Side-chain changes in a minibinder against a MIP18 family-like protein

The binder covered a mixed surface on the MIP18 family-like domain-containing protein from a Spirochaetales bacterium: an exposed strand edge, the helix beside it, and a nonpolar helical stretch bordered by charged loops. All structures and binding effects described here were computed, and none was measured.

Target sequence: MTEEMKRKIDSVLERVKDPETFRSVAELGLVGKVSYSEKEKKLLVVLDIEEPRHPCFVCGVVTATIRRSLMRDLKAEFEKEFPALTVEVV

Starting binder, 84 residues: NEEEEEEEDEYDYDRRRESYKQRLRRQLRMILLMIKKMYRLLRKIKRSPNEDDKRGKKMIKEIRAAIKYFRKRAKRLERKIESQ

In silico complex, binder last:
Amino acid sequence: MTEEMKRKIDSVLERVKDPETFRSVAELGLVGKVSYSEKEKKLLVVLDIEEPRHPCFVCGVVTATIRRSLMRDLKAEFEKEFPALTVEVV
Amino acid sequence: NEEEEEEEDEYDYDRRRESYKQRLRRQLRMILLMIKKMYRLLRKIKRSPNEDDKRGKKMIKEIRAAIKYFRKRAKRLERKIESQ
């Protein structure tokens, strides 16, 4: 993975924000890693959203909403930055 | 058996090599995010036409209980961070 790719990845993580708190994914630490496969031309974005140890029903709803919103926004922004790659967010 | 070929071209970018204190701070940020989301959800429900129905009142009660729980966790985590 090149340094230019790393800079592009960091750029996405700084500008993709949680729509309600307006804090970036990078600031919140919500992406654990990004994996690149040159053979498959694929970028795999792995989320790290820690759920409560004793989850309540509302906690699950909030976490799922955060995950869904981030998956959509991260996929869109990574696709803009890397138009030749297939982007998957998990 | 080896048709899933990733032997030579997979590269990981792991942005987080962090100290114990940095990990505690990250955990605290996530708890504060959860609290903020729950307050926003609470405001949304209270402004809804459904505020006074049985489902709305139950949801409000659950959100308030969750906020209280996370506030306690946040305070314990802050003290732990200060002790580092």

The binder laid a short strand along the target's strand edge and set two helices against the nonpolar stretch. Every substitution below was in the binder, and each variant was compared with the current lead, initially the starting design.

Lys37→Tyr, in the first helix, left computed binding about the same. Lysine had formed salt bridges with target Asp18 and Glu20 while lying against Val62 and Ile66. Tyrosine kept the packing and hydrogen-bonded to Asp18, so a positive charge appeared dispensable.

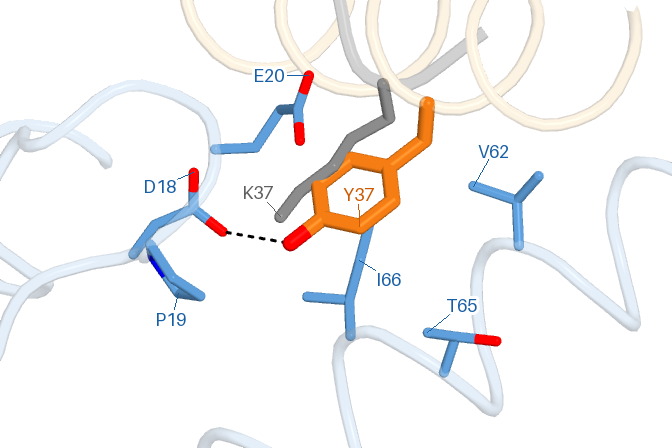
Lys37→Tyr near target Asp18, Glu20, Val62 and Ile66, with the old side chain gray, the new one orange and target residues blue. The close-ups each come from a single predicted structure, whose polar contacts are dashed; some don't hold up in repeat predictions, and the text doesn't count them.

With Arg15→Gln, Lys37→Arg and Arg40→Gly together, computed binding went down, and no reliable placement emerged. Loop residue Arg15 had paired with target Asp10, and Lys37 and Arg40 had both met target Glu20. Lost charge pairing or a glycine-weakened helix could have contributed, but no substitution could be singled out.

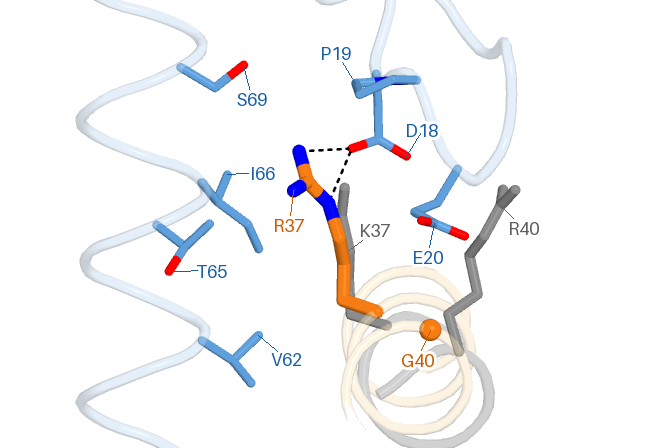
Lys37→Arg and Arg40→Gly near target Asp18, Glu20 and Ile66.

Arg73→Val, in the second helix, made little difference to computed binding. Arginine had only grazed target Pro52 and Arg53, and valine made no lasting contact, although the binder shifted.

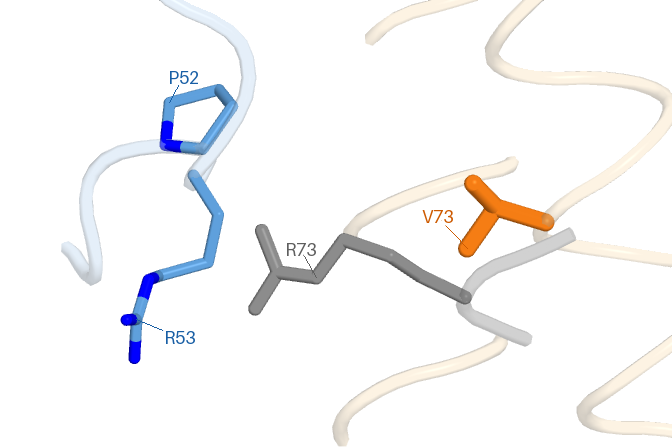
Arg73→Val near target Pro52 and Arg53.

Leu33→Ile sent computed binding down. In the first helix, leucine had rested on target Ile66, whereas the variant could not be placed with confidence. Isoleucine is equally nonpolar but branches nearer the backbone, which suggested that shape mattered.

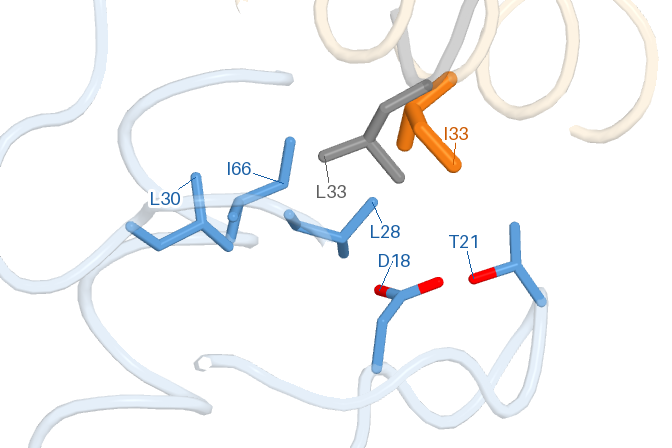
Leu33→Ile near target Asp18, Thr21 and Ile66.

After Tyr11→Met, in the strand, computed binding went up. Tyrosine had touched target Met1 and Tyr36, pairing its backbone with Tyr36. In a shifted pose, methionine lay against target Met1, Lys6 and Ile9 and paired with Val34, while binder Asp9 took over the backbone bond to Tyr36. A flexible nonpolar chain probably fitted better against the target's helix. This variant became the current lead.

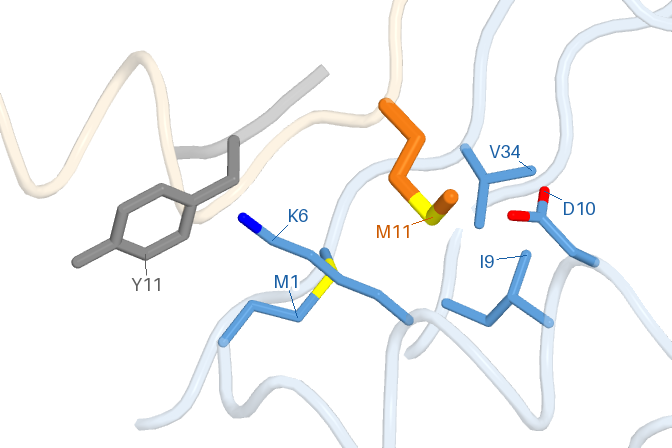
Tyr11→Met near target Met1, Lys6, Ile9 and Val34, with the old binder laid onto the new pose.

Computed binding went down with Met11→Asp. Aspartate still touched target Met1 and hydrogen-bonded to its backbone, but lost Lys6 and Ile9, and its strand pairing slid back to Tyr36. A short, charged side chain seemed a poor replacement for nonpolar packing.

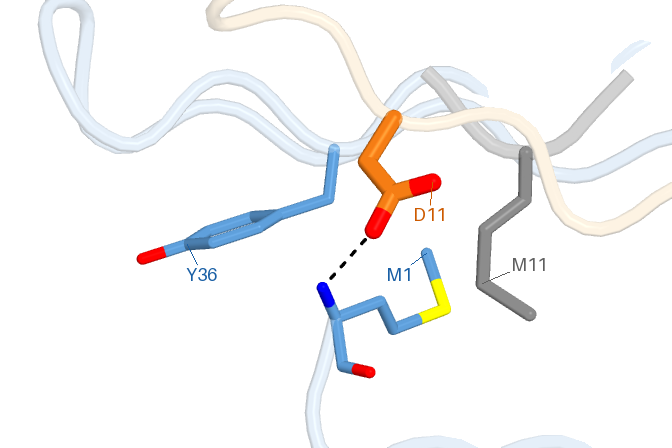
Met11→Asp near target Met1 and Tyr36, with the old binder laid onto the new pose.

For Met34→Tyr, in the first helix, computed binding went up. Methionine had touched target Pro52, Cys59 and Val62. Tyrosine gave up Cys59, kept Pro52 and Val62, reached Glu51 and Ile66, and hydrogen-bonded to Thr63. The ring likely filled this mostly nonpolar site more fully while its hydroxyl found a partner. The current lead now carried Met11 and Tyr34.

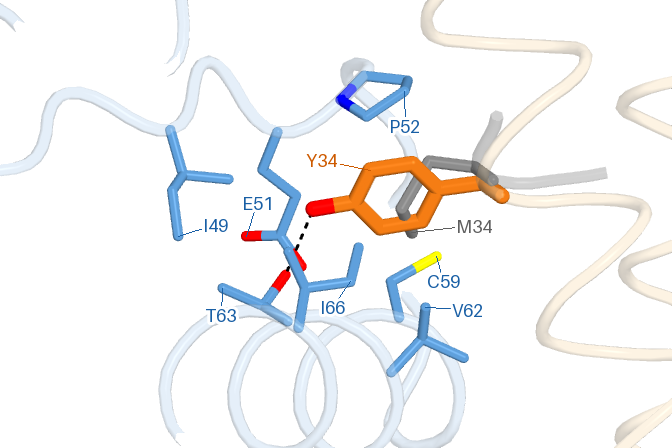
Met34→Tyr among target Glu51, Pro52, Val62, Thr63 and Ile66.

Combining Ile31→Phe, Tyr34→Asp and Arg40→Gln drove computed binding far down, leaving no dependable pose. Ile31 had rested on target Pro52, Tyr34 had filled the adjoining site, and Arg40 had formed a salt bridge with target Glu20. A carboxylate among nonpolar residues was a plausible cause, though the effects could not be separated.

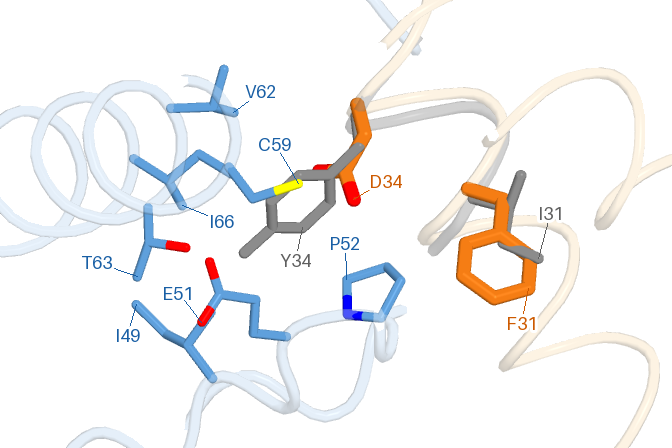
Tyr34→Asp and Ile31→Phe near target Pro52, Val62 and Ile66, with the variant laid onto the earlier design's pose.

Tyr34→Lys, made alone, took computed binding sharply down. Lysine touched target Val62 and hydrogen-bonded to the Glu50 backbone, but lost the packing on Glu51, Pro52 and Ile66 and the bond to Thr63. The site appeared to favor broad nonpolar coverage over a charged tip.

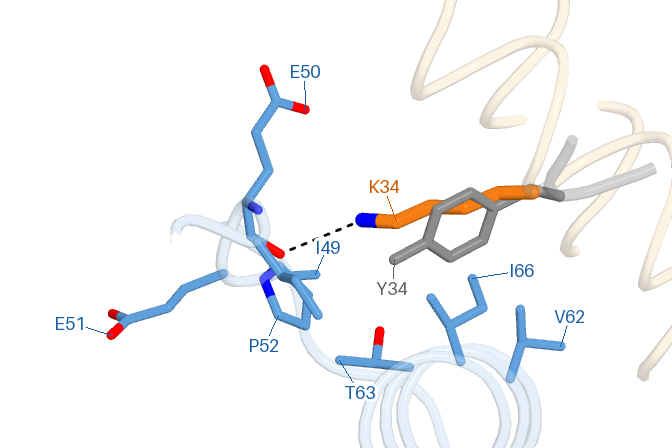
Tyr34→Lys near target Glu50, Pro52, Val62 and Thr63.

Asp12→Ile, in the strand, held computed binding roughly level. Aspartate had only brushed target Gly32, and isoleucine's new packing on target Lys33 brought no evident benefit.

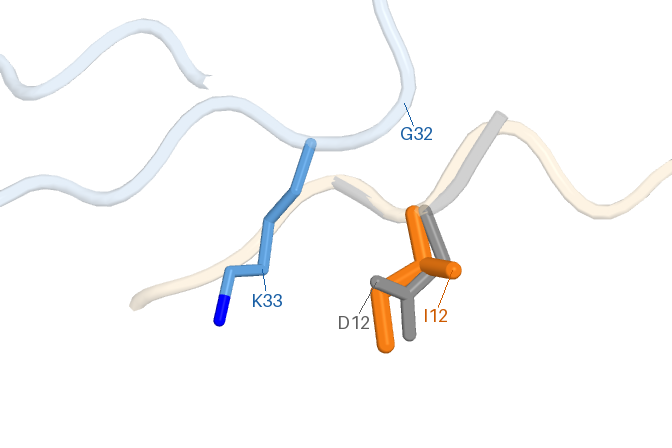
Asp12→Ile beside target Gly32 and Lys33.

Computed binding was essentially unchanged by Lys80→Leu. This position, late in the second helix, had no persistent contact with the target in either form.

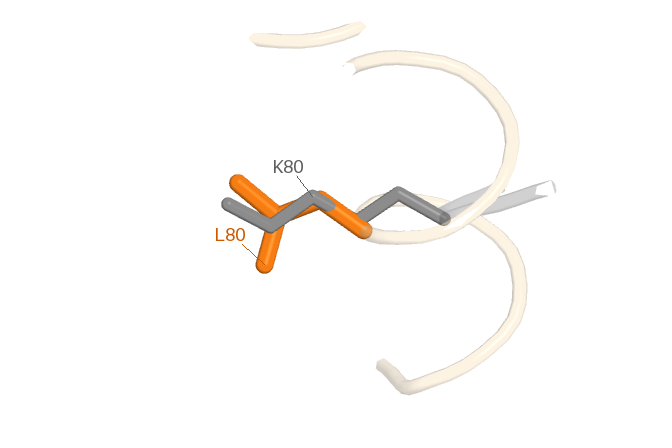
Lys80→Leu, with no target residue close enough to be drawn.

Arg16→Asn also left computed binding about where it was. This loop arginine had paired with target Asp48 in the starting design, but in the current lead it had no stable partner, and asparagine found none.

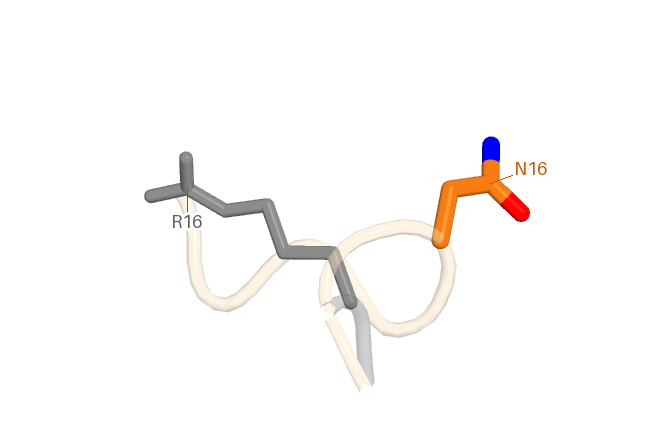
Arg16→Asn, with no target residue near enough to show.

With Met59→Leu, in the second helix, computed binding stayed similar. Methionine had leaned on target Phe57, while leucine merely skimmed Val58, suggesting that this contact contributed little.

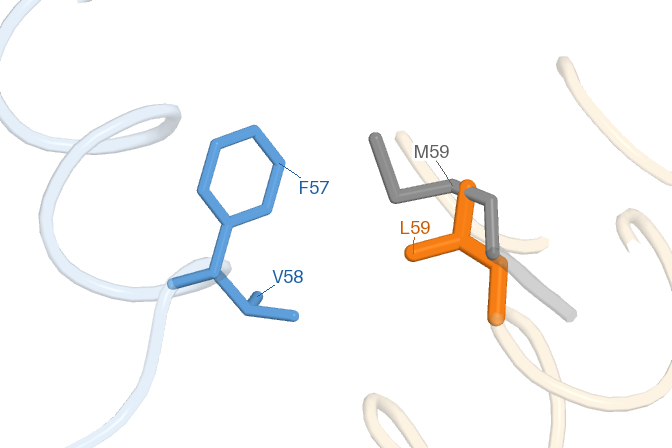
Met59→Leu beside target Phe57 and Val58.

Arg73→Lys produced no clear change in computed binding. In the current lead, arginine hydrogen-bonded to the backbone of target Arg53, a residue that lysine hardly reached. As with valine earlier, the position seemed tolerant.

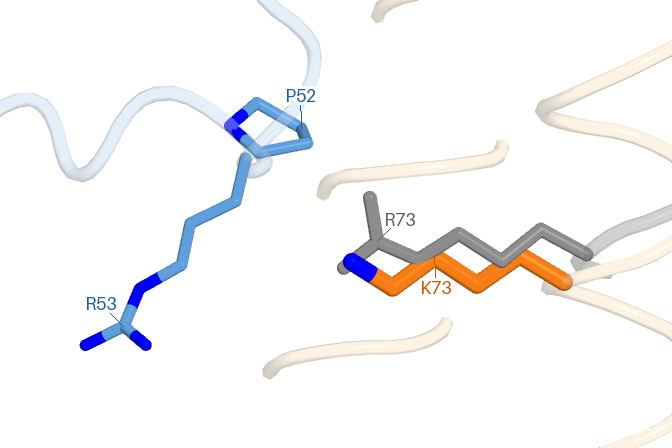
Arg73→Lys beside target Pro52 and Arg53.

When Leu32→Glu, Glu62→Met and Tyr69→Met were made together, computed binding went up. In the first helix, Leu32 had made no lasting contact, and glutamate just reached target Arg23. In the second, Glu62 had grazed target Phe57 and Val58, whereas methionine settled against Phe57. Met69 lost tyrosine's contact with target His54. Replacing a charge beside an aromatic ring with a nonpolar chain may have helped, but no variant isolated that effect. All three substitutions were carried into the current lead.

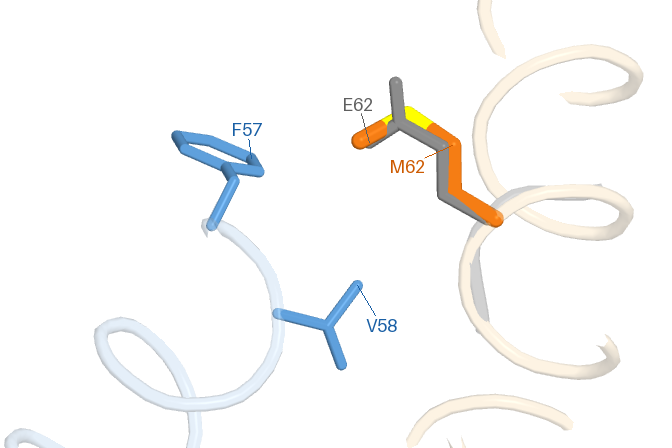
Glu62→Met beside target Phe57 and Val58.

Leu33→Asn brought computed binding down steeply, and no trustworthy pose was found. Leucine had sat against target Asp18, Thr21 and Ile66. Taken with the isoleucine result, this suggested that the site needed both leucine's shape and its nonpolar character.

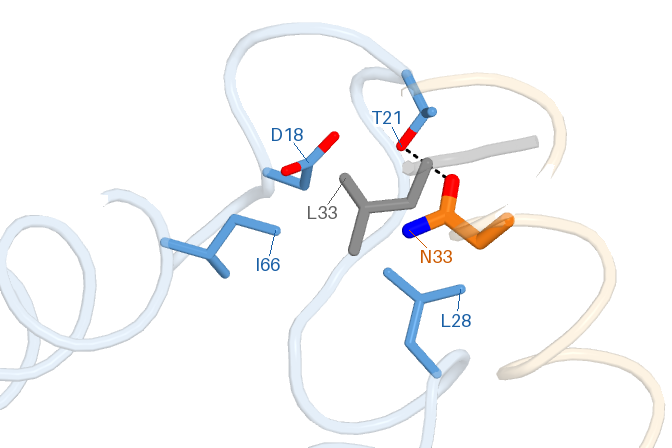
Leu33→Asn near target Asp18, Thr21 and Ile66.

With Met38→Trp, in the first helix, computed binding went far down. Methionine had rested on target Val58. Tryptophan hydrogen-bonded to that residue's backbone and touched Cys59 and Val62, while binder Phe70 lost target Cys59 and binder Arg73 lost its bond to target Arg53. The new contacts did not explain the drop, though the bulky ring may have crowded the second helix away.

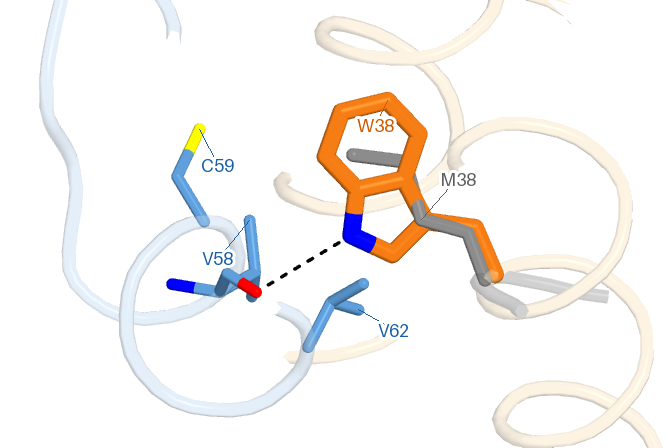
Met38→Trp near target Val58, Cys59 and Val62.

The best design overall carried Tyr11→Met, Leu32→Glu, Met34→Tyr, Glu62→Met and Tyr69→Met. Its computed binding was far above that of the starting design, and its interface was predicted with confidence.

Final binder: NEEEEEEEDEMDYDRRRESYKQRLRRQLRMIELYIKKMYRLLRKIKRSPNEDDKRGKKMIKMIRAAIKMFRKRAKRLERKIESQ

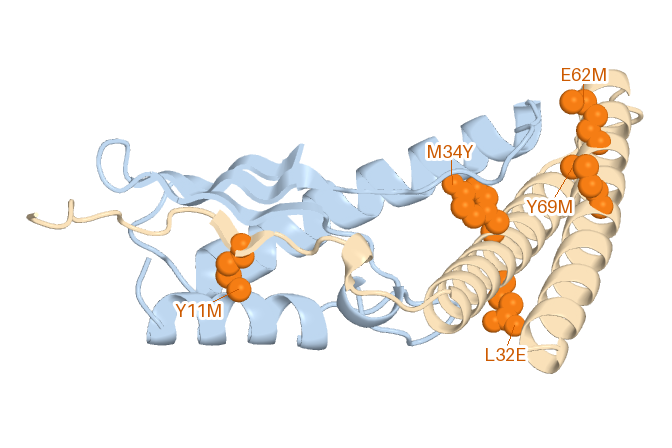
The whole final complex, with the target pale blue, the binder pale orange and side chains that differ from the start shown as orange spheres.

Against this target, the predictions favored a closely fitted nonpolar center on the binder's first helix. That meant leucine at 33 against target Thr21 and Ile66, tyrosine at 34 spanning target Pro52, Val62 and Ile66 with a hydrogen bond to Thr63, and methionine at 38 on target Val58. They also favored a strand paired with the target's edge, with methionine at 11 reaching target Met1, Lys6 and Ile9. On the second helix, methionine at 62 against target Phe57 was favored only as part of a combined change.

Near target Asp18 and Glu20, binder position 37 accepted lysine or tyrosine, both able to combine packing with a polar bond. Positions 12, 16, 59, 73 and 80 tolerated the replacements tried. The predictions argued against aspartate at 11, isoleucine or asparagine at 33, a charged side chain at 34, and the bulk of tryptophan at 38.